Side-chain preferences of a minibinder against an ankyrin repeat protein

The target was an ankyrin repeat domain-containing protein from a Rickettsiales endosymbiont of Peranema trichophorum. Its binding site spanned several helices and loops, combining hydrophobic surface with charged side chains.

The target sequence, possibly a single domain of the protein, was: MMREVDYQLCAACTRGDILEVKKAVLMGANVNCLLGEPIINTIRGTASGQDKKEIIKYLLGQGANLNIGDGIVLTWAVRANDTILVEWLVNTLNMRGIQDDGFPVLDAINHPDILEILLKGGVKVSEEIKEIIYDMDFMHDQTSAIKCMIDDYLLHHN

The starting design, a 90-residue minibinder, was: MKIKKKNRKTMIKLYYQMFDAADDGDKPVFKKAMDELKKVLKSENKLEYVEDVLEDITKAFEEADKDNSPENLNKVFKLLQKLKALLFKK

Binder helices 1 and 4 covered the target's I72, T75, W76 and F103. Helix 1 also formed salt bridges with the target's basic R44 and R79 and its acidic D101, E128, E131 and D135. All structures and binding outcomes described here were predictions, unsupported by experimental measurement. Each variant was made from and compared with the baseline, the best design up to that point.

The first mutation, P70E, replaced a helix 4 proline that only grazed target E37. Computed against the baseline, it was neutral for binding. The longer glutamate reached target T14 and N41, packing and hydrogen bonding with both, but the cost of stripping water from these polar groups may have cancelled the benefit. The starting design remained the baseline.

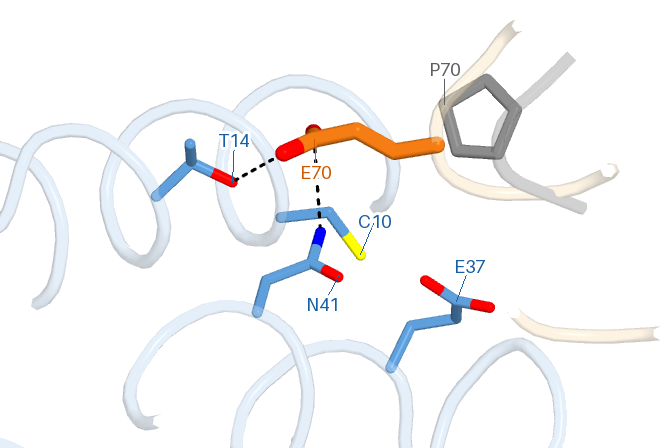
P70E is shown with the old side chain in gray, the new one in orange, and target C10, T14, E37 and N41 in blue. In every panel, a dashed line is a polar contact in that particular model; some don't hold up in repeat predictions, and the text doesn't count them.

D23K reversed the charge of a helix 1 aspartate that formed a salt bridge with target R44 and lay against target W76. With this mutation present, the binder's hold was predicted to loosen greatly. No reliable bound arrangement emerged, so new contacts could not be assigned, although repulsion between the lysine and target R44 was a plausible cause. The aspartate was retained.

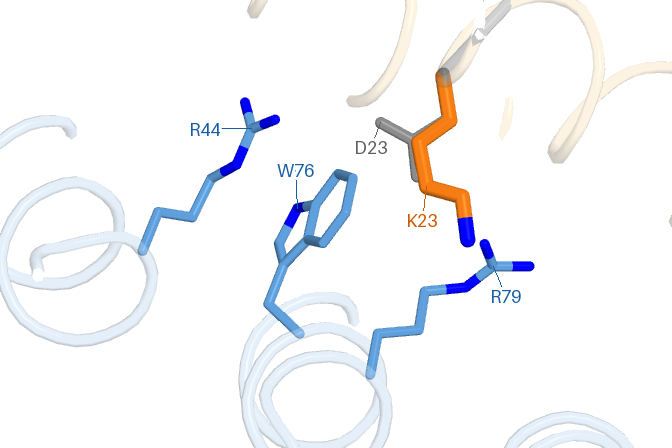
The D23K variant is laid onto the earlier design's pose, beside target R44, W76 and R79.

F19W enlarged a helix 1 ring that nestled among target I72, T75, W76 and R79. The binder carrying it roughly matched the baseline in predicted binding. Tryptophan touched the same residues while some contacts shifted elsewhere, suggesting that this surface accepted either aromatic ring without rewarding the extra size. The mutation was not kept.

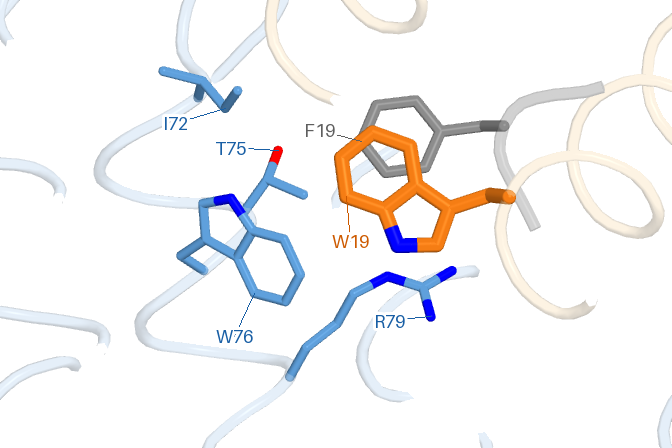
F19W is shown among target I72, T75, W76 and R79.

K78I replaced a helix 4 lysine that hydrogen bonded to the backbone of target L34 and L35 and rested against target L35 and I40. Introduced into the baseline, it tightened modelled binding. The isoleucine met target G69, binder Q81 gained a hydrogen bond to that glycine's backbone, and binder K75 settled against target L35, although binder N74 lost its hydrogen bond to target R44. A compact nonpolar side chain probably fitted beside these loops more readily than a long, charged one. This variant became the baseline.

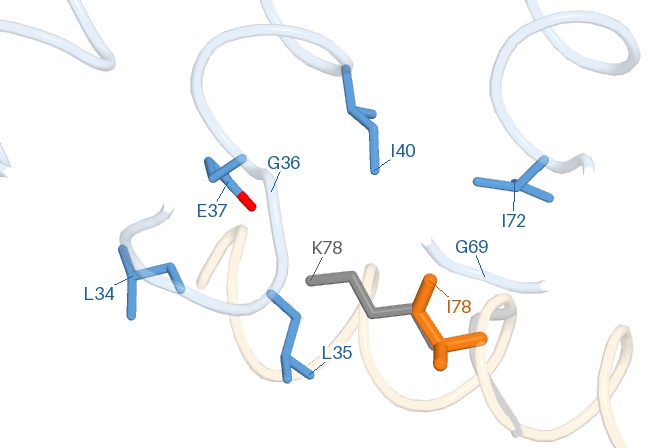
K78I is shown with target L34, L35, I40, G69 and I72 among its neighbours.

F77K placed a charge in helix 4 where phenylalanine had packed against target W76. The prediction was for much weaker binding. Lysine still touched the tryptophan but brought its positive charge close to target R44, and binder D23 lost its contacts with both. Repulsion and the loss of aromatic packing probably acted together, and the variant was discarded.

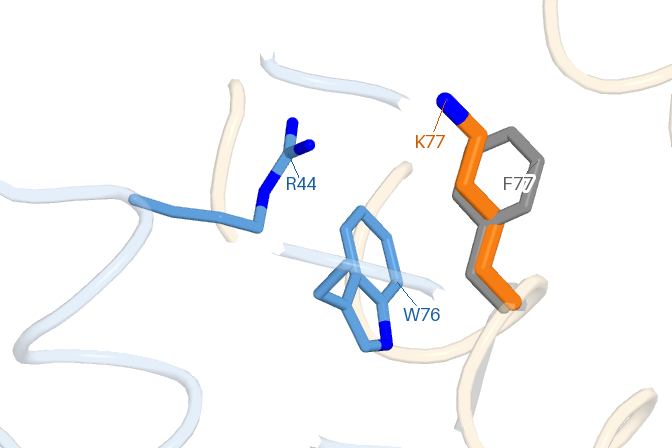
F77K is shown near target R44 and W76, with the old binder laid onto the new pose.

P70A shortened the helix 4 proline at the edge of target E37 to alanine. Its computed effect on binding was negligible. Alanine made the same marginal contact, consistent with a position that contributed little to the interface, and the baseline was unchanged.

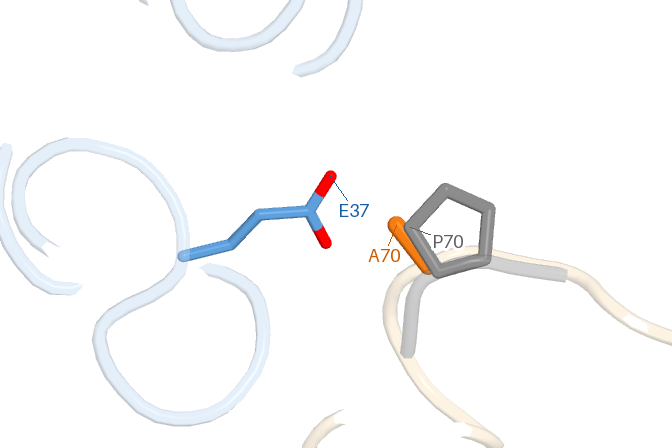
P70A is shown beside target E37.

I12V trimmed a helix 1 side chain that contacted target F103, E128 and I132. With valine in place, the binder's grip was expected to hold. The smaller residue no longer reached target E128 but still met F103 and I132, so the hydrophobic part of the contact apparently sufficed. Isoleucine stayed in the baseline.

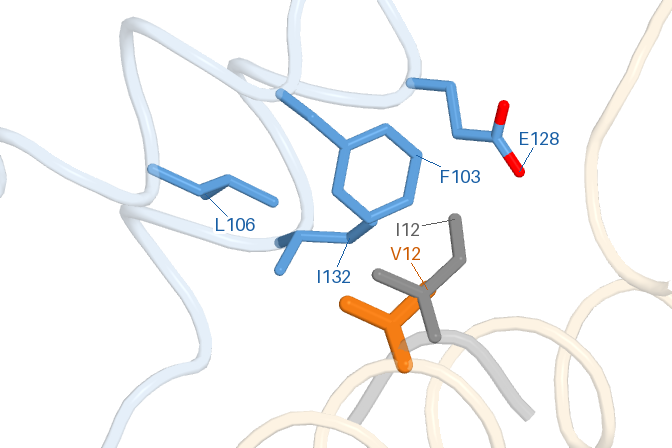
I12V is shown with target F103, L106, E128 and I132.

F77M exchanged the ring lying against target W76 for a flexible, nonpolar chain. This variant fell short of the baseline in predicted binding and was set aside. Methionine still touched target W76, but binder Q81 lost its hydrogen bond to the backbone of target G69. Hydrophobicity alone seemed insufficient, perhaps because a flat, rigid ring seated helix 4 more precisely.

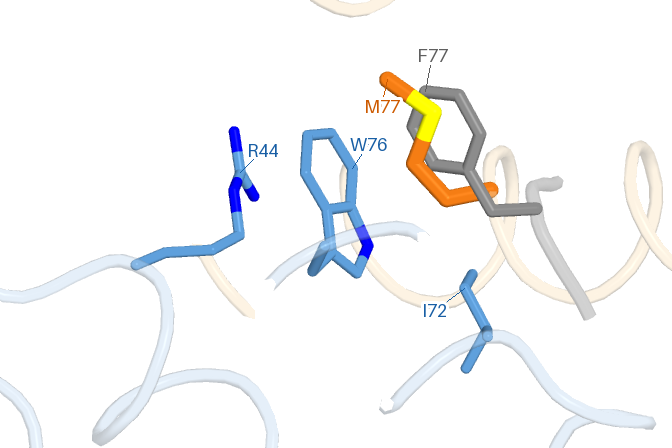
F77M is shown with target R44, I72 and W76.

K89R altered a loop lysine near the binder's C terminus that leaned on target Q99. Built into the baseline, it preserved modelled binding. Arginine retained both the charge and the contact, which probably explained the similarity, and it was not adopted.

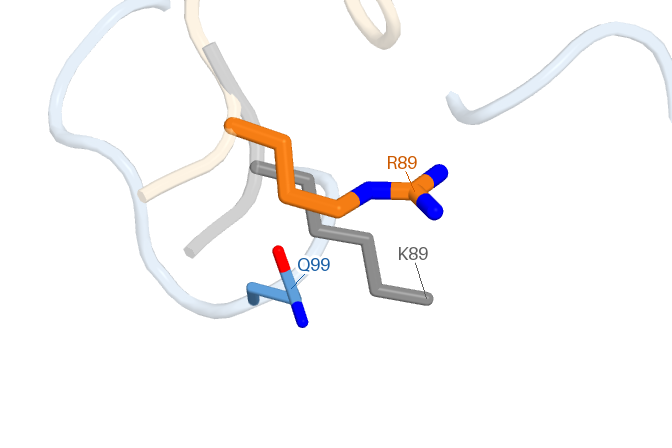
K89R is shown beside target Q99.

Y15Q replaced a helix 1 tyrosine that had no persistent contact with the target. Here the prediction was for stronger binding. Glutamine packed against target F103, binder D23 added a salt bridge to target R79, and binder I78 reached target I72. Some helix 1 contacts disappeared, including the salt bridge from binder K5 to target E131. Removing the bulky ring may have let both helices settle more favorably over the middle of the site. Y15Q was carried forward alongside K78I in the new baseline.

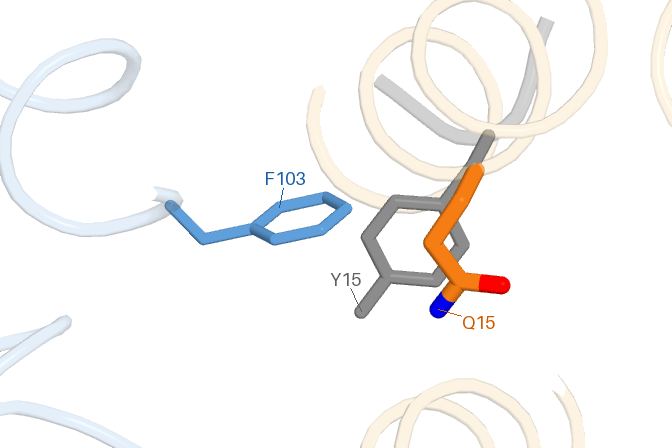
Y15Q is shown beside target F103.

E71S shortened a helix 4 glutamate that lay against target L34 and hydrogen bonded through its own backbone to target E37. The computed effect on binding was unfavorable. Serine scarcely reached either residue, and binder I12 and Q15 lost contact with target F103, although binder Y16 gained it. The longer side chain may have braced this end of the interface, and it was retained.

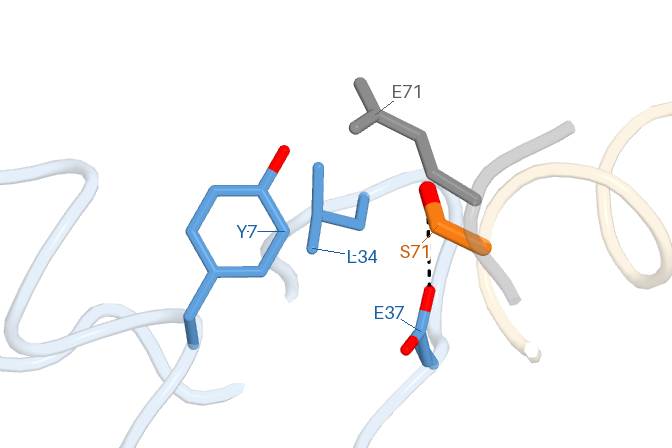
E71S is shown with target Y7, L34 and E37.

Y49K changed a helix 3 tyrosine that made no lasting target contact. With lysine there, the binder was predicted to hold about as firmly as before. The new residue likewise stayed clear of the target, presumably leaving the interface undisturbed, and the baseline stood.

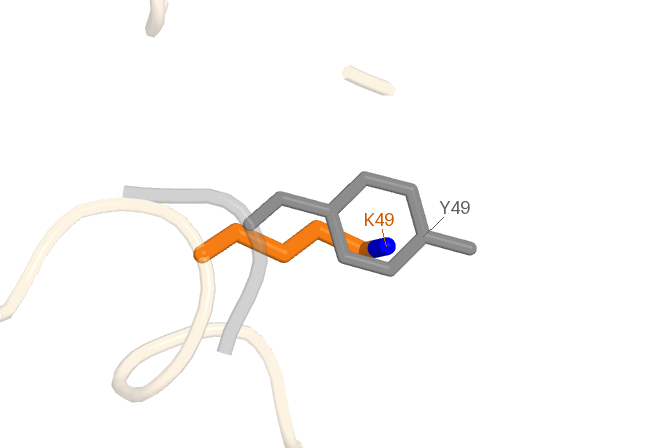
Y49K is shown with no target residue close enough to be drawn.

F77W enlarged the helix 4 phenylalanine adjoining target W76. The resulting binder fell far below the baseline in predicted binding. Tryptophan instead contacted target I72, T75 and F103 and hydrogen bonded to the backbone of target G69. Meanwhile binder D23 lost its salt bridge to target R44, binder I78 left target I72, and binder Q81 lost its bond to target G69. The larger ring apparently made its contacts at the expense of its neighbours, and the variant was rejected.

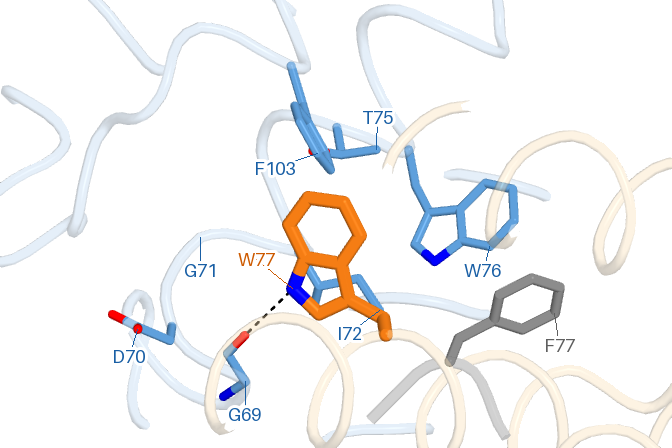
F77W is shown with surrounding target residues, including G69, I72, T75, W76 and F103.

D20Y removed a helix 1 carboxylate that paired with target R79. Placed in the baseline, it sharply weakened modelled binding. Tyrosine lay against the arginine without forming a salt bridge, and binder F19 lost its own contact with that residue. Charge pairing seemed to matter more here than added surface, and the aspartate stayed.

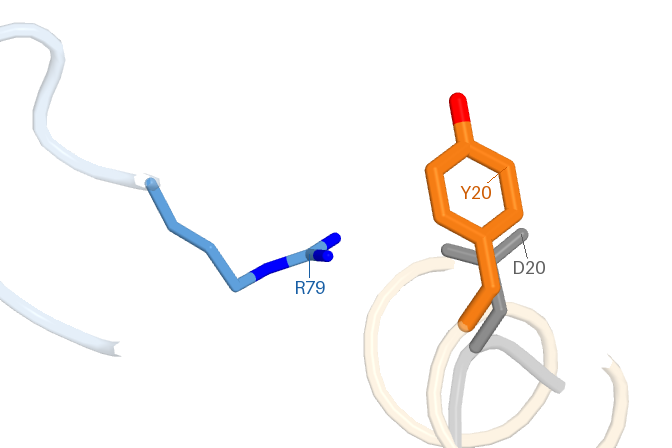
D20Y is shown beside target R79.

F61L reduced a helix 3 phenylalanine that did not consistently touch the target. The prediction was for essentially unchanged binding. Leucine also remained outside the interface and probably served as an adequate hydrophobic substitute within the binder. It was not carried forward.

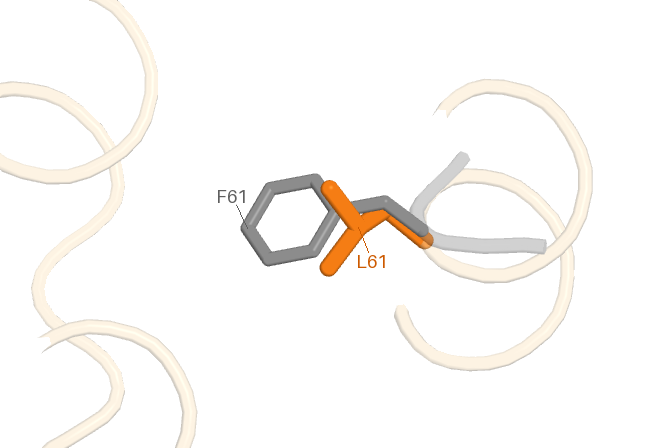
F61L is shown with no target residue near enough to appear.

P70A was then applied to the baseline that included Y15Q, in which the proline still only brushed target E37. Computed binding was again about level. Alanine remained at the fringe of the site, and a new contact between binder R8 and target E128 brought no evident benefit. Proline was kept.

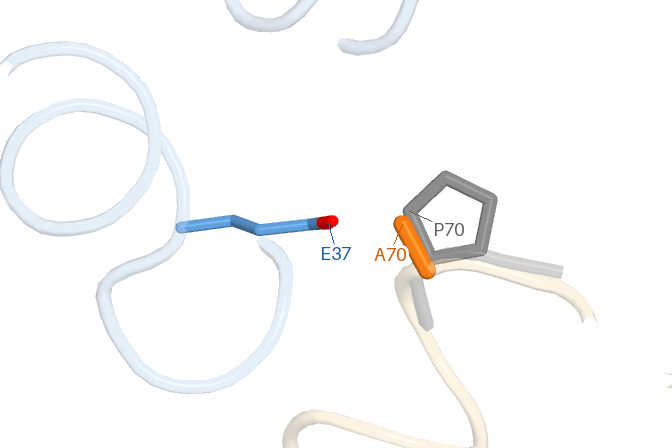
P70A is shown next to target E37.

I78D put a negative charge in place of the helix 4 isoleucine resting on target I72. With aspartate present, the binder's hold was expected to slacken greatly. The new residue formed a salt bridge with target R44 and the binder shifted, separating its F19 from target T75 and W76 and its Q15 from target F103. The carboxylate probably suited the nonpolar surface poorly and found a charged partner only by disrupting central packing. The variant was discarded.

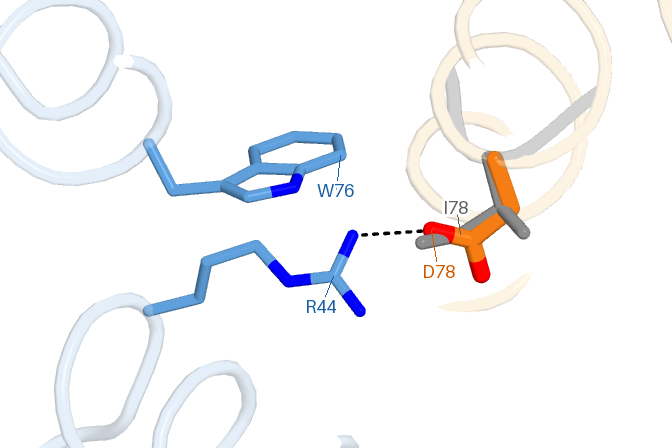
I78D is shown near target R44 and W76, with the old binder laid onto the new pose.

K89N shortened and neutralized the loop lysine touching target Q99. This binder was comparable to the baseline in predicted binding and did not replace it. Asparagine kept the contact, as arginine had, suggesting that neither length nor positive charge was important there.

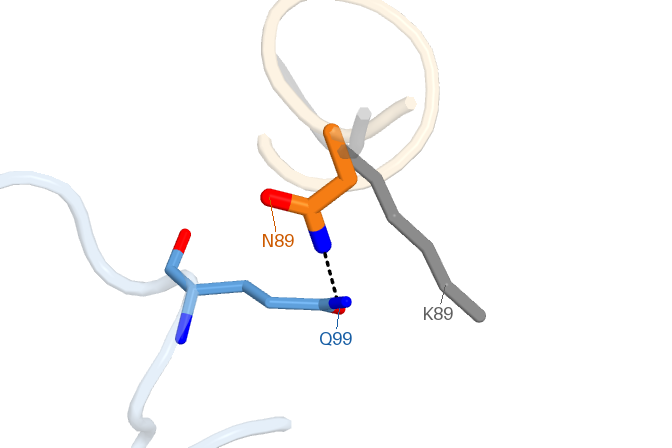
K89N is shown beside target Q99.

The best design overall carried K78I and Y15Q and was predicted to bind far better than the starting design, with a confidently modelled interface. Its sequence was: MKIKKKNRKTMIKLQYQMFDAADDGDKPVFKKAMDELKKVLKSENKLEYVEDVLEDITKAFEEADKDNSPENLNKVFILLQKLKALLFKK

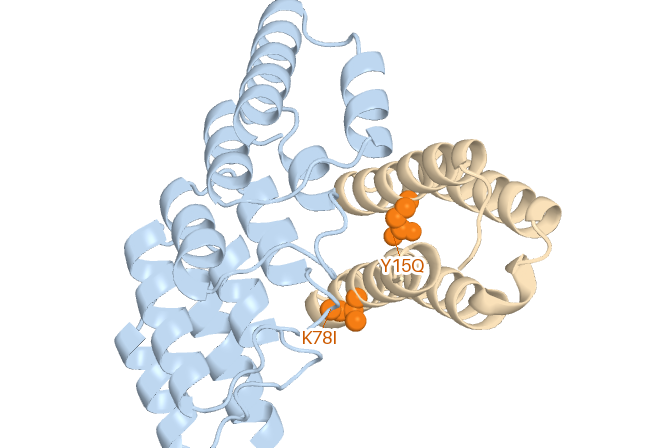
The whole final complex is shown with the target in pale blue, the binder in pale orange, and side chains differing from the start as orange spheres.

Taken together, the predictions favored a binder that covered the target's I72, T75, W76 and F103 with uncharged side chains of suitable size. Binder position 77 was especially selective, preferring phenylalanine against target W76 to methionine and, by a wide margin, to lysine or tryptophan. Position 78 favored isoleucine near target G69 and I72 over either charged residue examined, and position 15 favored glutamine over tyrosine beside target F103. Binder position 19 accepted phenylalanine or tryptophan, and position 12 accepted isoleucine or valine.

Around this core, the predictions favored aspartates at binder positions 20 and 23, facing target R79 and R44, and glutamate over serine at position 71, beside target L34. Binder positions 49, 61, 70 and 89 tolerated the substitutions tried but offered no gain. The changes to avoid were placing positive charge near target R44, removing the acidic partners of the target's arginines, and introducing charge at binder positions 77 and 78 or extra bulk at 77, even when the new side chain formed a hydrogen bond or salt bridge of its own.